Nanobody variants against a KTSC domain-containing protein

The target was a KTSC domain-containing protein from Comamonadaceae, with this sequence: MEETRFVSSALVKGTYEPAAQVLTLWFTSEPHQGYDFPGVPVQVWNGLCLARSAGSYYNDHIRDQYGNGFQPAFRPRRR

The starting nanobody had this sequence: EVQLVESGGGLVQPGRSLTLSCAASGFFFSTAVMGWYRQAPGKQRELVALILGGITNYADSVKGRFTISRDNAKNSIYLQMNSLRPEDTALYYCAKRLSGIGSTEPEYFDYWGQGTQVTVSS

In silico complex, binder last:
Amino acid sequence: MEETRFVSSALVKGTYEPAAQVLTLWFTSEPHQGYDFPGVPVQVWNGLCLARSAGSYYNDHIRDQYGNGFQPAFRPRRR
Amino acid sequence: EVQLVESGGGLVQPGRSLTLSCAASGFFFSTAVMGWYRQAPGKQRELVALILGGITNYADSVKGRFTISRDNAKNSIYLQMNSLRPEDTALYYCAKRLSGIGSTEPEYFDYWGQGTQVTVSS
Repeated sequence: MEETRFVSSALVKGTYEPAAQVLTLWFTSEPHQGYDFPGVPVQVWNGLCLARSAGSYYNDHIRDQYGNGFQPAFRPRRR
Repeated sequence: EVQLVESGGGLVQPGRSLTLSCAASGFFFSTAVMGWYRQAPGKQRELVALILGGITNYADSVKGRFTISRDNAKNSIYLQMNSLRPEDTALYYCAKRLSGIGSTEPEYFDYWGQGTQVTVSS
């Protein structure tokens, strides 16, 4: 599992599980709640990690393209 | 023990091409975000290009003229610079980004080479 913190007004961090192809994002509006996006190719994760604006990348390449984007992740809180 | 060694800089005329190379050691190269930054006299260090896996990101000022590439077998990245302009004159640095951070700002890069000078002048 890979984790990246974003320097962004829209995203706090993301995690990517390559074997399951699951992206989880934490948004600044709800920083304690992760949202799962299933079926995300590694190229999309890498693009998000390289983006000049992670928020813009999310809106252009992820939002509404992988499941509903409103499926909360139910996980133990990480430090 | 992390080392980044740039090479390939020089003095060239406008419109010509150069290829920069950066040989890396001391970390897991294939999973690292690598890139090129440049600094002209009196200016701040600025992004030129980043690469991760097969994905690239370029500064607007170099899109279509510069190409970053990566050779994992040689632990190296390259910058092909075509159609060079006097405004491209700068010290070019190879850099490795901090693991776990998504930013293009230089403060989030933990290792830098010594730089290779590119001068574009008549």

All structures and binding effects here are model predictions, so experiments might show something different.

The first design put glutamine in place of Thr104, a residue in the binder's CDR3 loop that only grazed the target's Leu50, Ala51 and Arg52. The result was a predicted gain, and this design became the reference, the one to build on and compare against. Gln104 hydrogen-bonded to the backbone of target Leu50 and lay against Ala51 and Arg52, probably because its longer side chain spanned a gap that threonine could not.

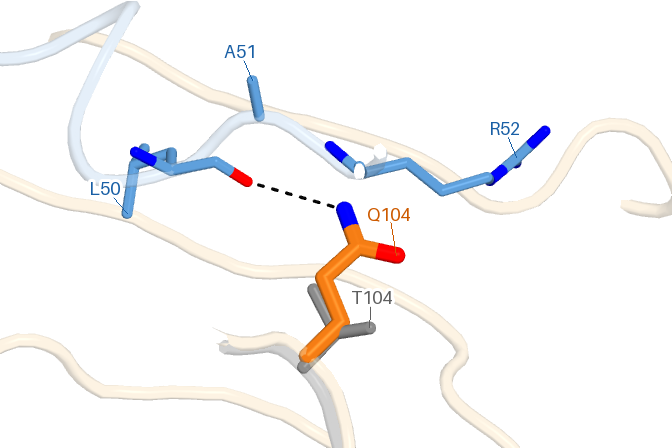
Glutamine (orange) in place of Thr104 (gray), with the target's Leu50, Ala51 and Arg52 in blue. These views use one predicted model apiece and draw its polar contacts as dashes; the discussion ignores those that don't recur across predictions.

Next came leucine in place of Val33, in CDR1, where the valine rested on the target's Leu50. This brought a large predicted loss. The binder could not be placed reliably, so there were no new contacts to read, but there may have been no room for an extra carbon.

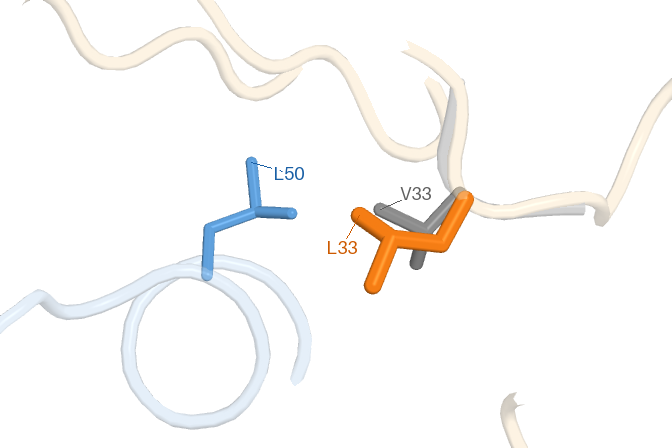
Leucine in place of Val33, overlaid on the earlier pose beside target Leu50.

In CDR2, leucine in place of Ile55 changed a residue that touched Gln43, Asn46 and Leu50 on a target helix. The predicted loss was large, and the binding arrangement became uncertain. Since these two side chains are isomers, shape was a likelier cause than size.

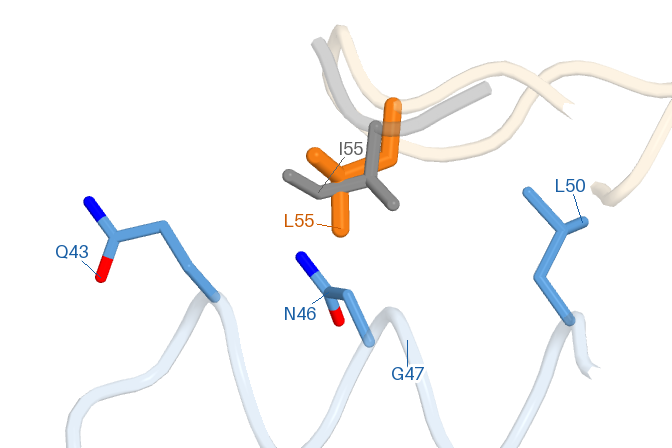
Leucine in place of Ile55, with target Gln43, Asn46, Gly47 and Leu50.

The binder had a Leu50 of its own, in CDR2, which met the target's Leu50. Phenylalanine in place of the binder's Leu50 gave a large predicted loss. No dependable complex emerged, perhaps because a broad, flat ring fitted poorly where two leucines had nestled together.

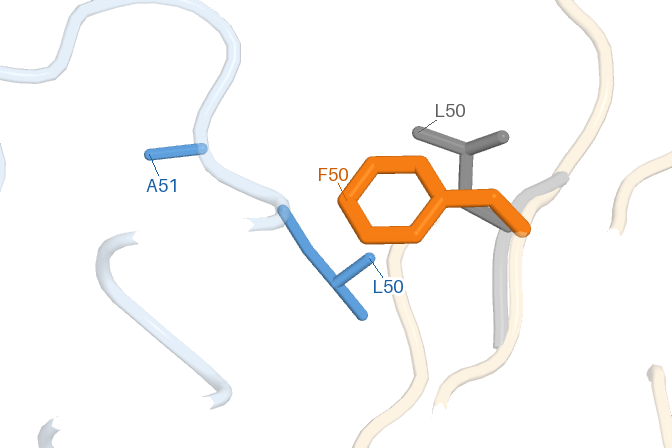
Phenylalanine in place of binder Leu50, overlaid on the earlier pose with target Leu50 and Ala51.

Back in CDR3, a design carried asparagine in place of Ser103, which sat against Val7 in a target loop. A large loss was predicted, with the binder's position left in doubt. The longer, strongly polar amide may have been a poor neighbor for that valine.

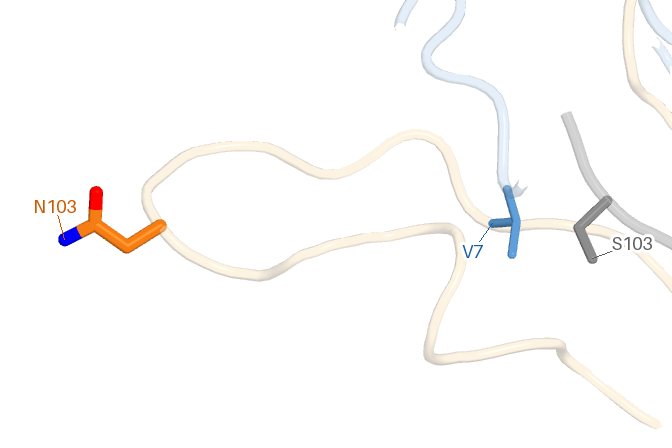
Asparagine in place of Ser103, overlaid on the earlier pose beside target Val7.

One position earlier, tyrosine went in place of Gly102, whose backbone hydrogen-bonded to the backbones of the target's Arg5 and Val7. The outcome was a large predicted loss, without a trustworthy structure. Such bonds draw two chains close, which plausibly left too little space for an aromatic ring.

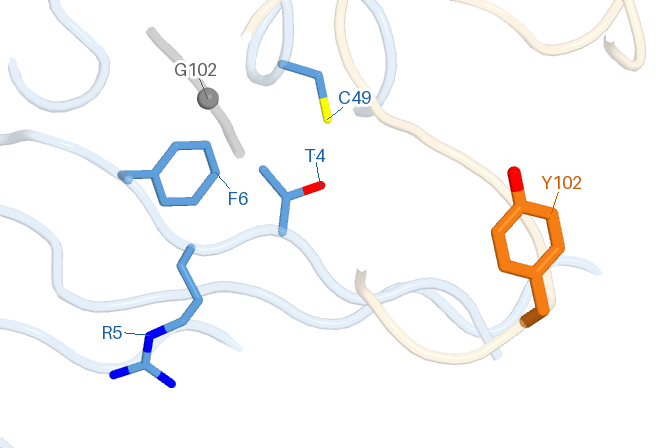
Tyrosine in place of Gly102, overlaid on the earlier pose with target Thr4, Arg5, Phe6 and Cys49.

Threonine in place of Ile101 altered a CDR3 residue that just brushed the target's Thr4 and Arg5. It produced a large predicted loss and no settled binding mode. Those faint contacts did not explain the result, although the isoleucine might have supported the shape of its own loop.

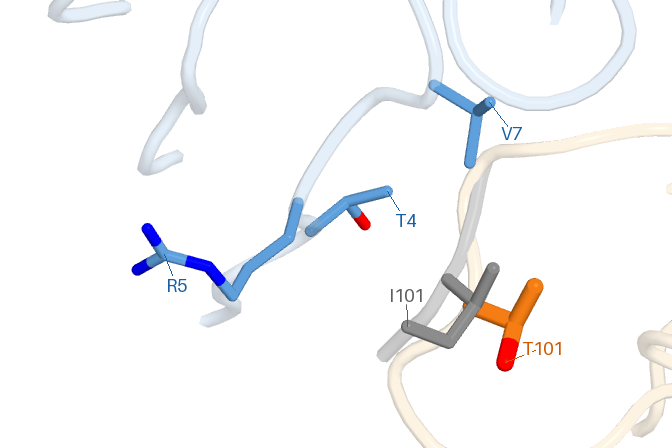
Threonine in place of Ile101, overlaid on the earlier pose with target Thr4, Arg5 and Val7.

Valine in place of the binder's Leu50 then revisited the contact with the target's Leu50. Here too the predicted loss was large and the complex uncertain. With a smaller and a larger hydrophobic residue both faring badly, the position seemed to need leucine's particular reach and shape.

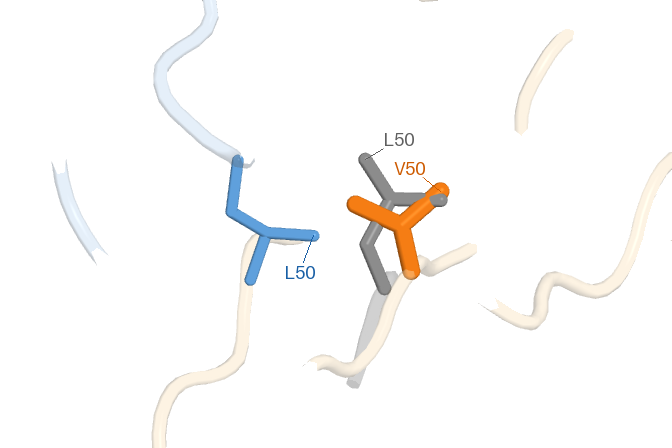
Valine in place of binder Leu50, with target Leu50.

The following design had threonine in place of Ile55, the CDR2 residue lying against the target's Gln43, Asn46 and Leu50. A large predicted gain made this the new reference, carrying both Thr55 and Gln104. The threonine gave up the contact with Gln43, stayed against Asn46 and Leu50, and added a hydrogen bond to Asn46. Like isoleucine, threonine branches at its beta carbon, so it probably preserved the fit while offering a hydroxyl to a polar neighbor.

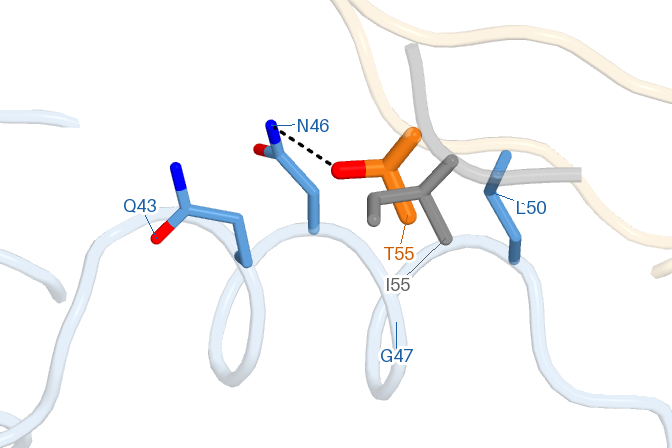
Threonine in place of Ile55, with target Gln43, Asn46, Gly47 and Leu50.

On that background came asparagine in place of Gly102, the CDR3 residue paired with the backbones of target Arg5 and Val7. This was a predicted loss. Yet Asn102 kept both bonds, hydrogen-bonded to the target's Thr4 and touched its Thr4, Phe6 and Cys49, while the backbones of binder Gly100 and Ile101 also gained bonds to Thr4. The added contacts did not account for the loss. Possibly the loop was strained without glycine, or burying the amide cost more than its bonds repaid.

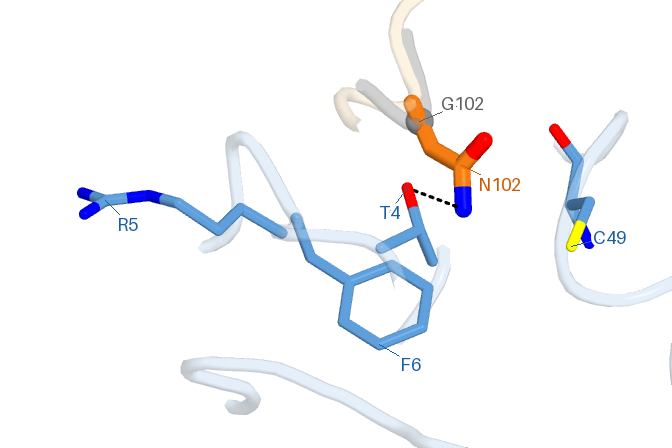
Asparagine in place of Gly102, with target Thr4, Arg5, Phe6 and Cys49.

Tyrosine in place of Asn57 changed a CDR2 residue that, in the reference, leaned on the target's Leu50. Predicted binding was essentially unchanged, and the asparagine stayed. Tyr57 maintained that contact and reached the target's Arg52 with a hydrogen bond, which may have been worth little because water competes well for such partners.

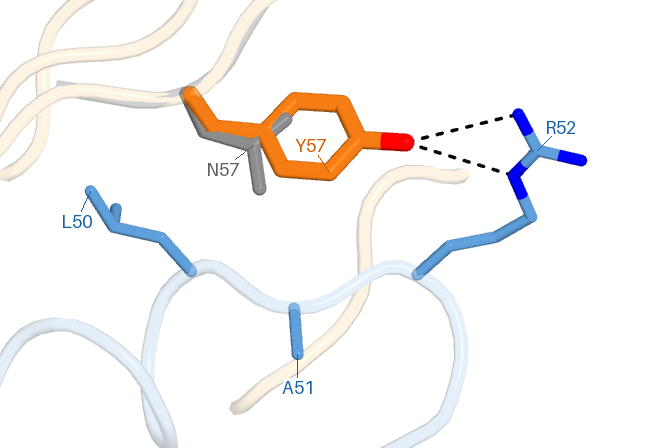
Tyrosine in place of Asn57, with target Leu50, Ala51 and Arg52.

Another design put asparagine in place of Thr55, which hydrogen-bonded to the target's Asn46 and touched both it and Leu50. The prediction was a loss. Asn55 bonded instead to the backbone of target Gln43 and lay against Gln43 and Asn46, letting go of Leu50. Polarity alone was apparently not enough, and threonine's methyl group may have mattered beside the leucine.

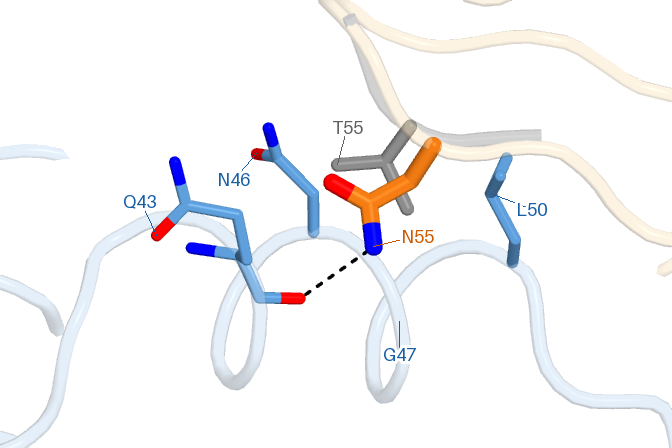
Asparagine in place of Thr55, with target Gln43, Asn46, Gly47 and Leu50.

In CDR1, threonine went in place of Phe28, which had no lasting contact with the target. It yielded a predicted gain, and Thr28 joined Thr55 and Gln104 in the reference. The threonine made no consistent contact either, so the interface offered no explanation, and an indirect effect on loop shape was only a possibility.

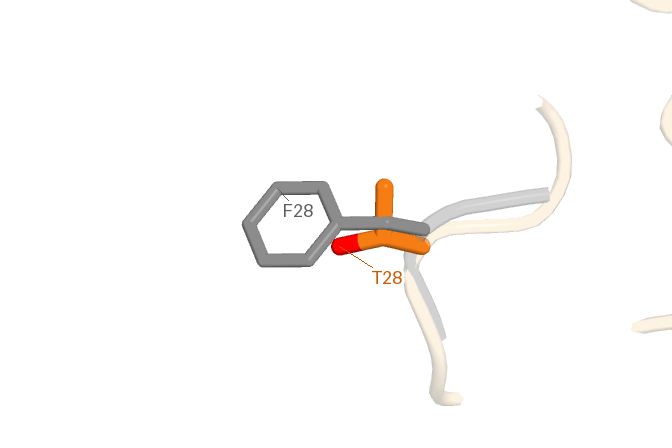
Threonine in place of Phe28, with no target residue near enough to be drawn.

Then came proline in place of Gly100, a CDR3 residue joined to the target's Arg5 by a hydrogen bond between their backbones. A large predicted loss followed. Pro100 retained that bond, but binder Gly102 lost its backbone bond to target Val7. Proline's ring restricts backbone angles, and it probably pulled the neighboring stretch out of alignment.

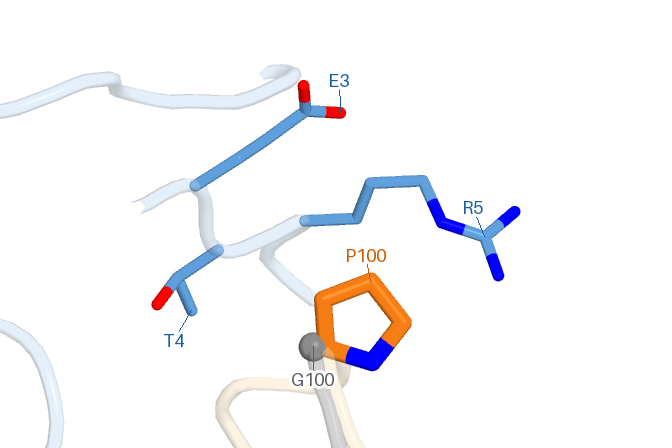
Proline in place of Gly100, with target Glu3, Thr4 and Arg5.

Threonine in place of Ser103 returned to the CDR3 side chain beside the target's Val7. There was no appreciable predicted change, so the reference kept serine. Thr103 also rested on Val7, suggesting that the site accepted a compact hydroxyl-bearing residue much more readily than asparagine.

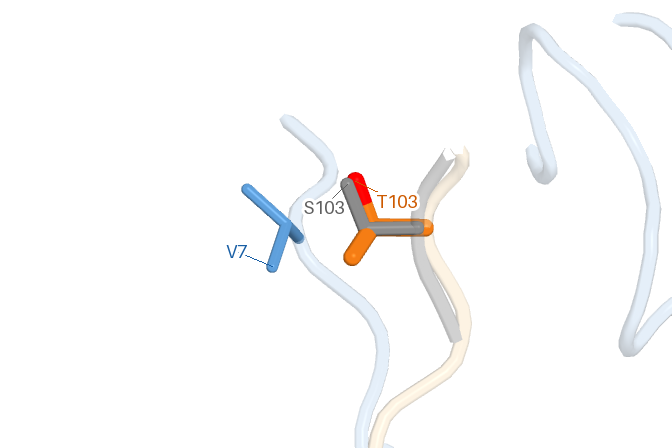
Threonine in place of Ser103, with target Val7.

Tyrosine in place of Gly102 was tried again, now alongside Thr28 and Thr55, at the glycine that bonded to the backbones of target Arg5 and Val7. Once more the predicted loss was large and no reliable arrangement appeared. The mutations elsewhere seemingly could not offset the likely crowding.

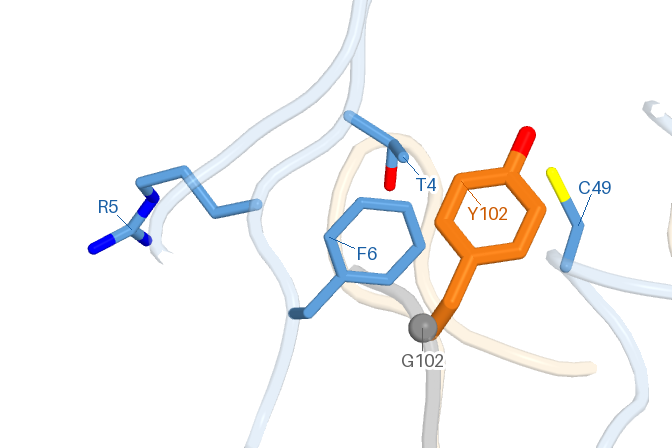
Tyrosine in place of Gly102, overlaid on the earlier pose with target Thr4, Arg5, Phe6 and Cys49.

Leucine in place of Thr55 exchanged the CDR2 residue that bonded to the target's Asn46 and sat against Asn46 and Leu50. That meant a large predicted loss, with the binder's placement unresolved. Leucine has neither the hydroxyl nor the beta branch, which could explain its poor showing here on both occasions.

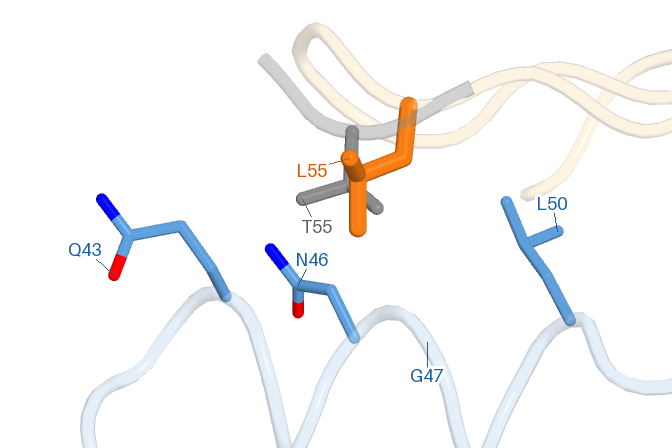
Leucine in place of Thr55, with target Gln43, Asn46, Gly47 and Leu50.

Isoleucine in place of Thr55 put the starting residue back where threonine met the target's Asn46 and Leu50. It came out as a predicted loss. Ile55 touched target Gln43, Asn46 and Leu50 but made no hydrogen bond, consistent with the branched shape providing the fit and the hydroxyl adding to it.

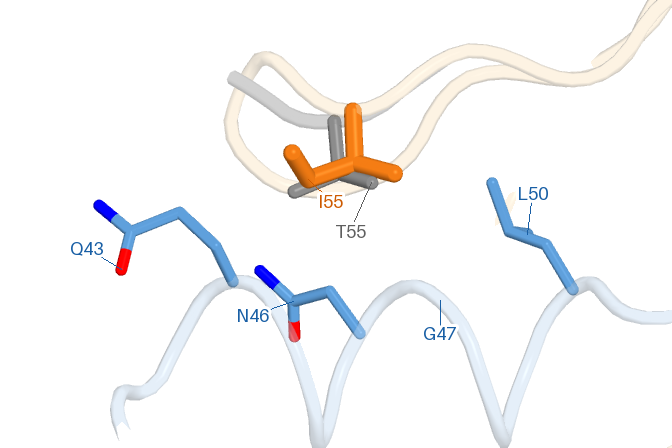
Isoleucine in place of Thr55, with target Gln43, Asn46, Gly47 and Leu50.

The best design overall therefore had threonine in place of Phe28, threonine in place of Ile55 and glutamine in place of Thr104. It showed a large predicted gain over the start, and its interface was modelled with confidence.

Its sequence was: EVQLVESGGGLVQPGRSLTLSCAASGFTFSTAVMGWYRQAPGKQRELVALILGGTTNYADSVKGRFTISRDNAKNSIYLQMNSLRPEDTALYYCAKRLSGIGSQEPEYFDYWGQGTQVTVSS

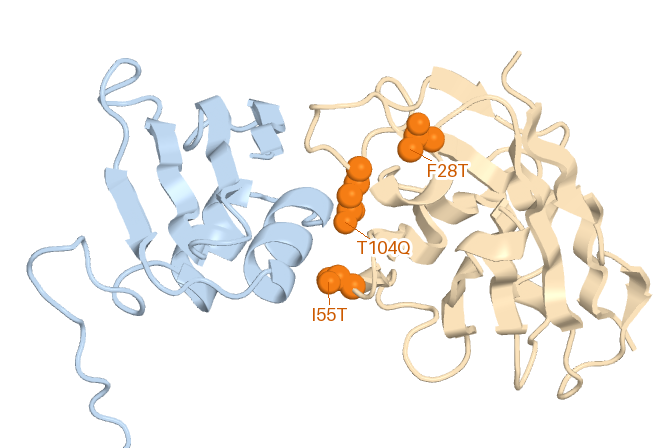
The whole final complex, with the target in pale blue, the binder in pale orange and the side chains of binder Thr28, Thr55 and Gln104 as orange spheres.

Taken together, the predictions favored a close fit around the target's Leu50, supplied by binder Val33, Leu50, Leu52, Thr55 and Asn57. Valine at binder position 33 and leucine at 50 did far better than the replacements tried, whereas 57 also accepted tyrosine. Around this hydrophobic center, they favored well-placed polar groups: a small, branched threonine at 55 to bond with target Asn46, and a long glutamine at 104 to reach the backbone of target Leu50. Binder Arg97, which was never varied, bonded to the backbone of target Cys49.

Along the target's Arg5 to Val7, the predictions favored backbone pairing through binder Gly100 and Gly102, with isoleucine kept between them. Serine or threonine suited binder position 103, which lay against target Val7 together with binder Tyr108. Away from the contacts, threonine was preferred to phenylalanine at binder position 28. The binder changes they argued against were resizing the side chains at 33 and 50, leucine, isoleucine or asparagine at 55, proline at 100, threonine at 101, asparagine at 103, and tyrosine or asparagine at 102, even where the replacement added contacts.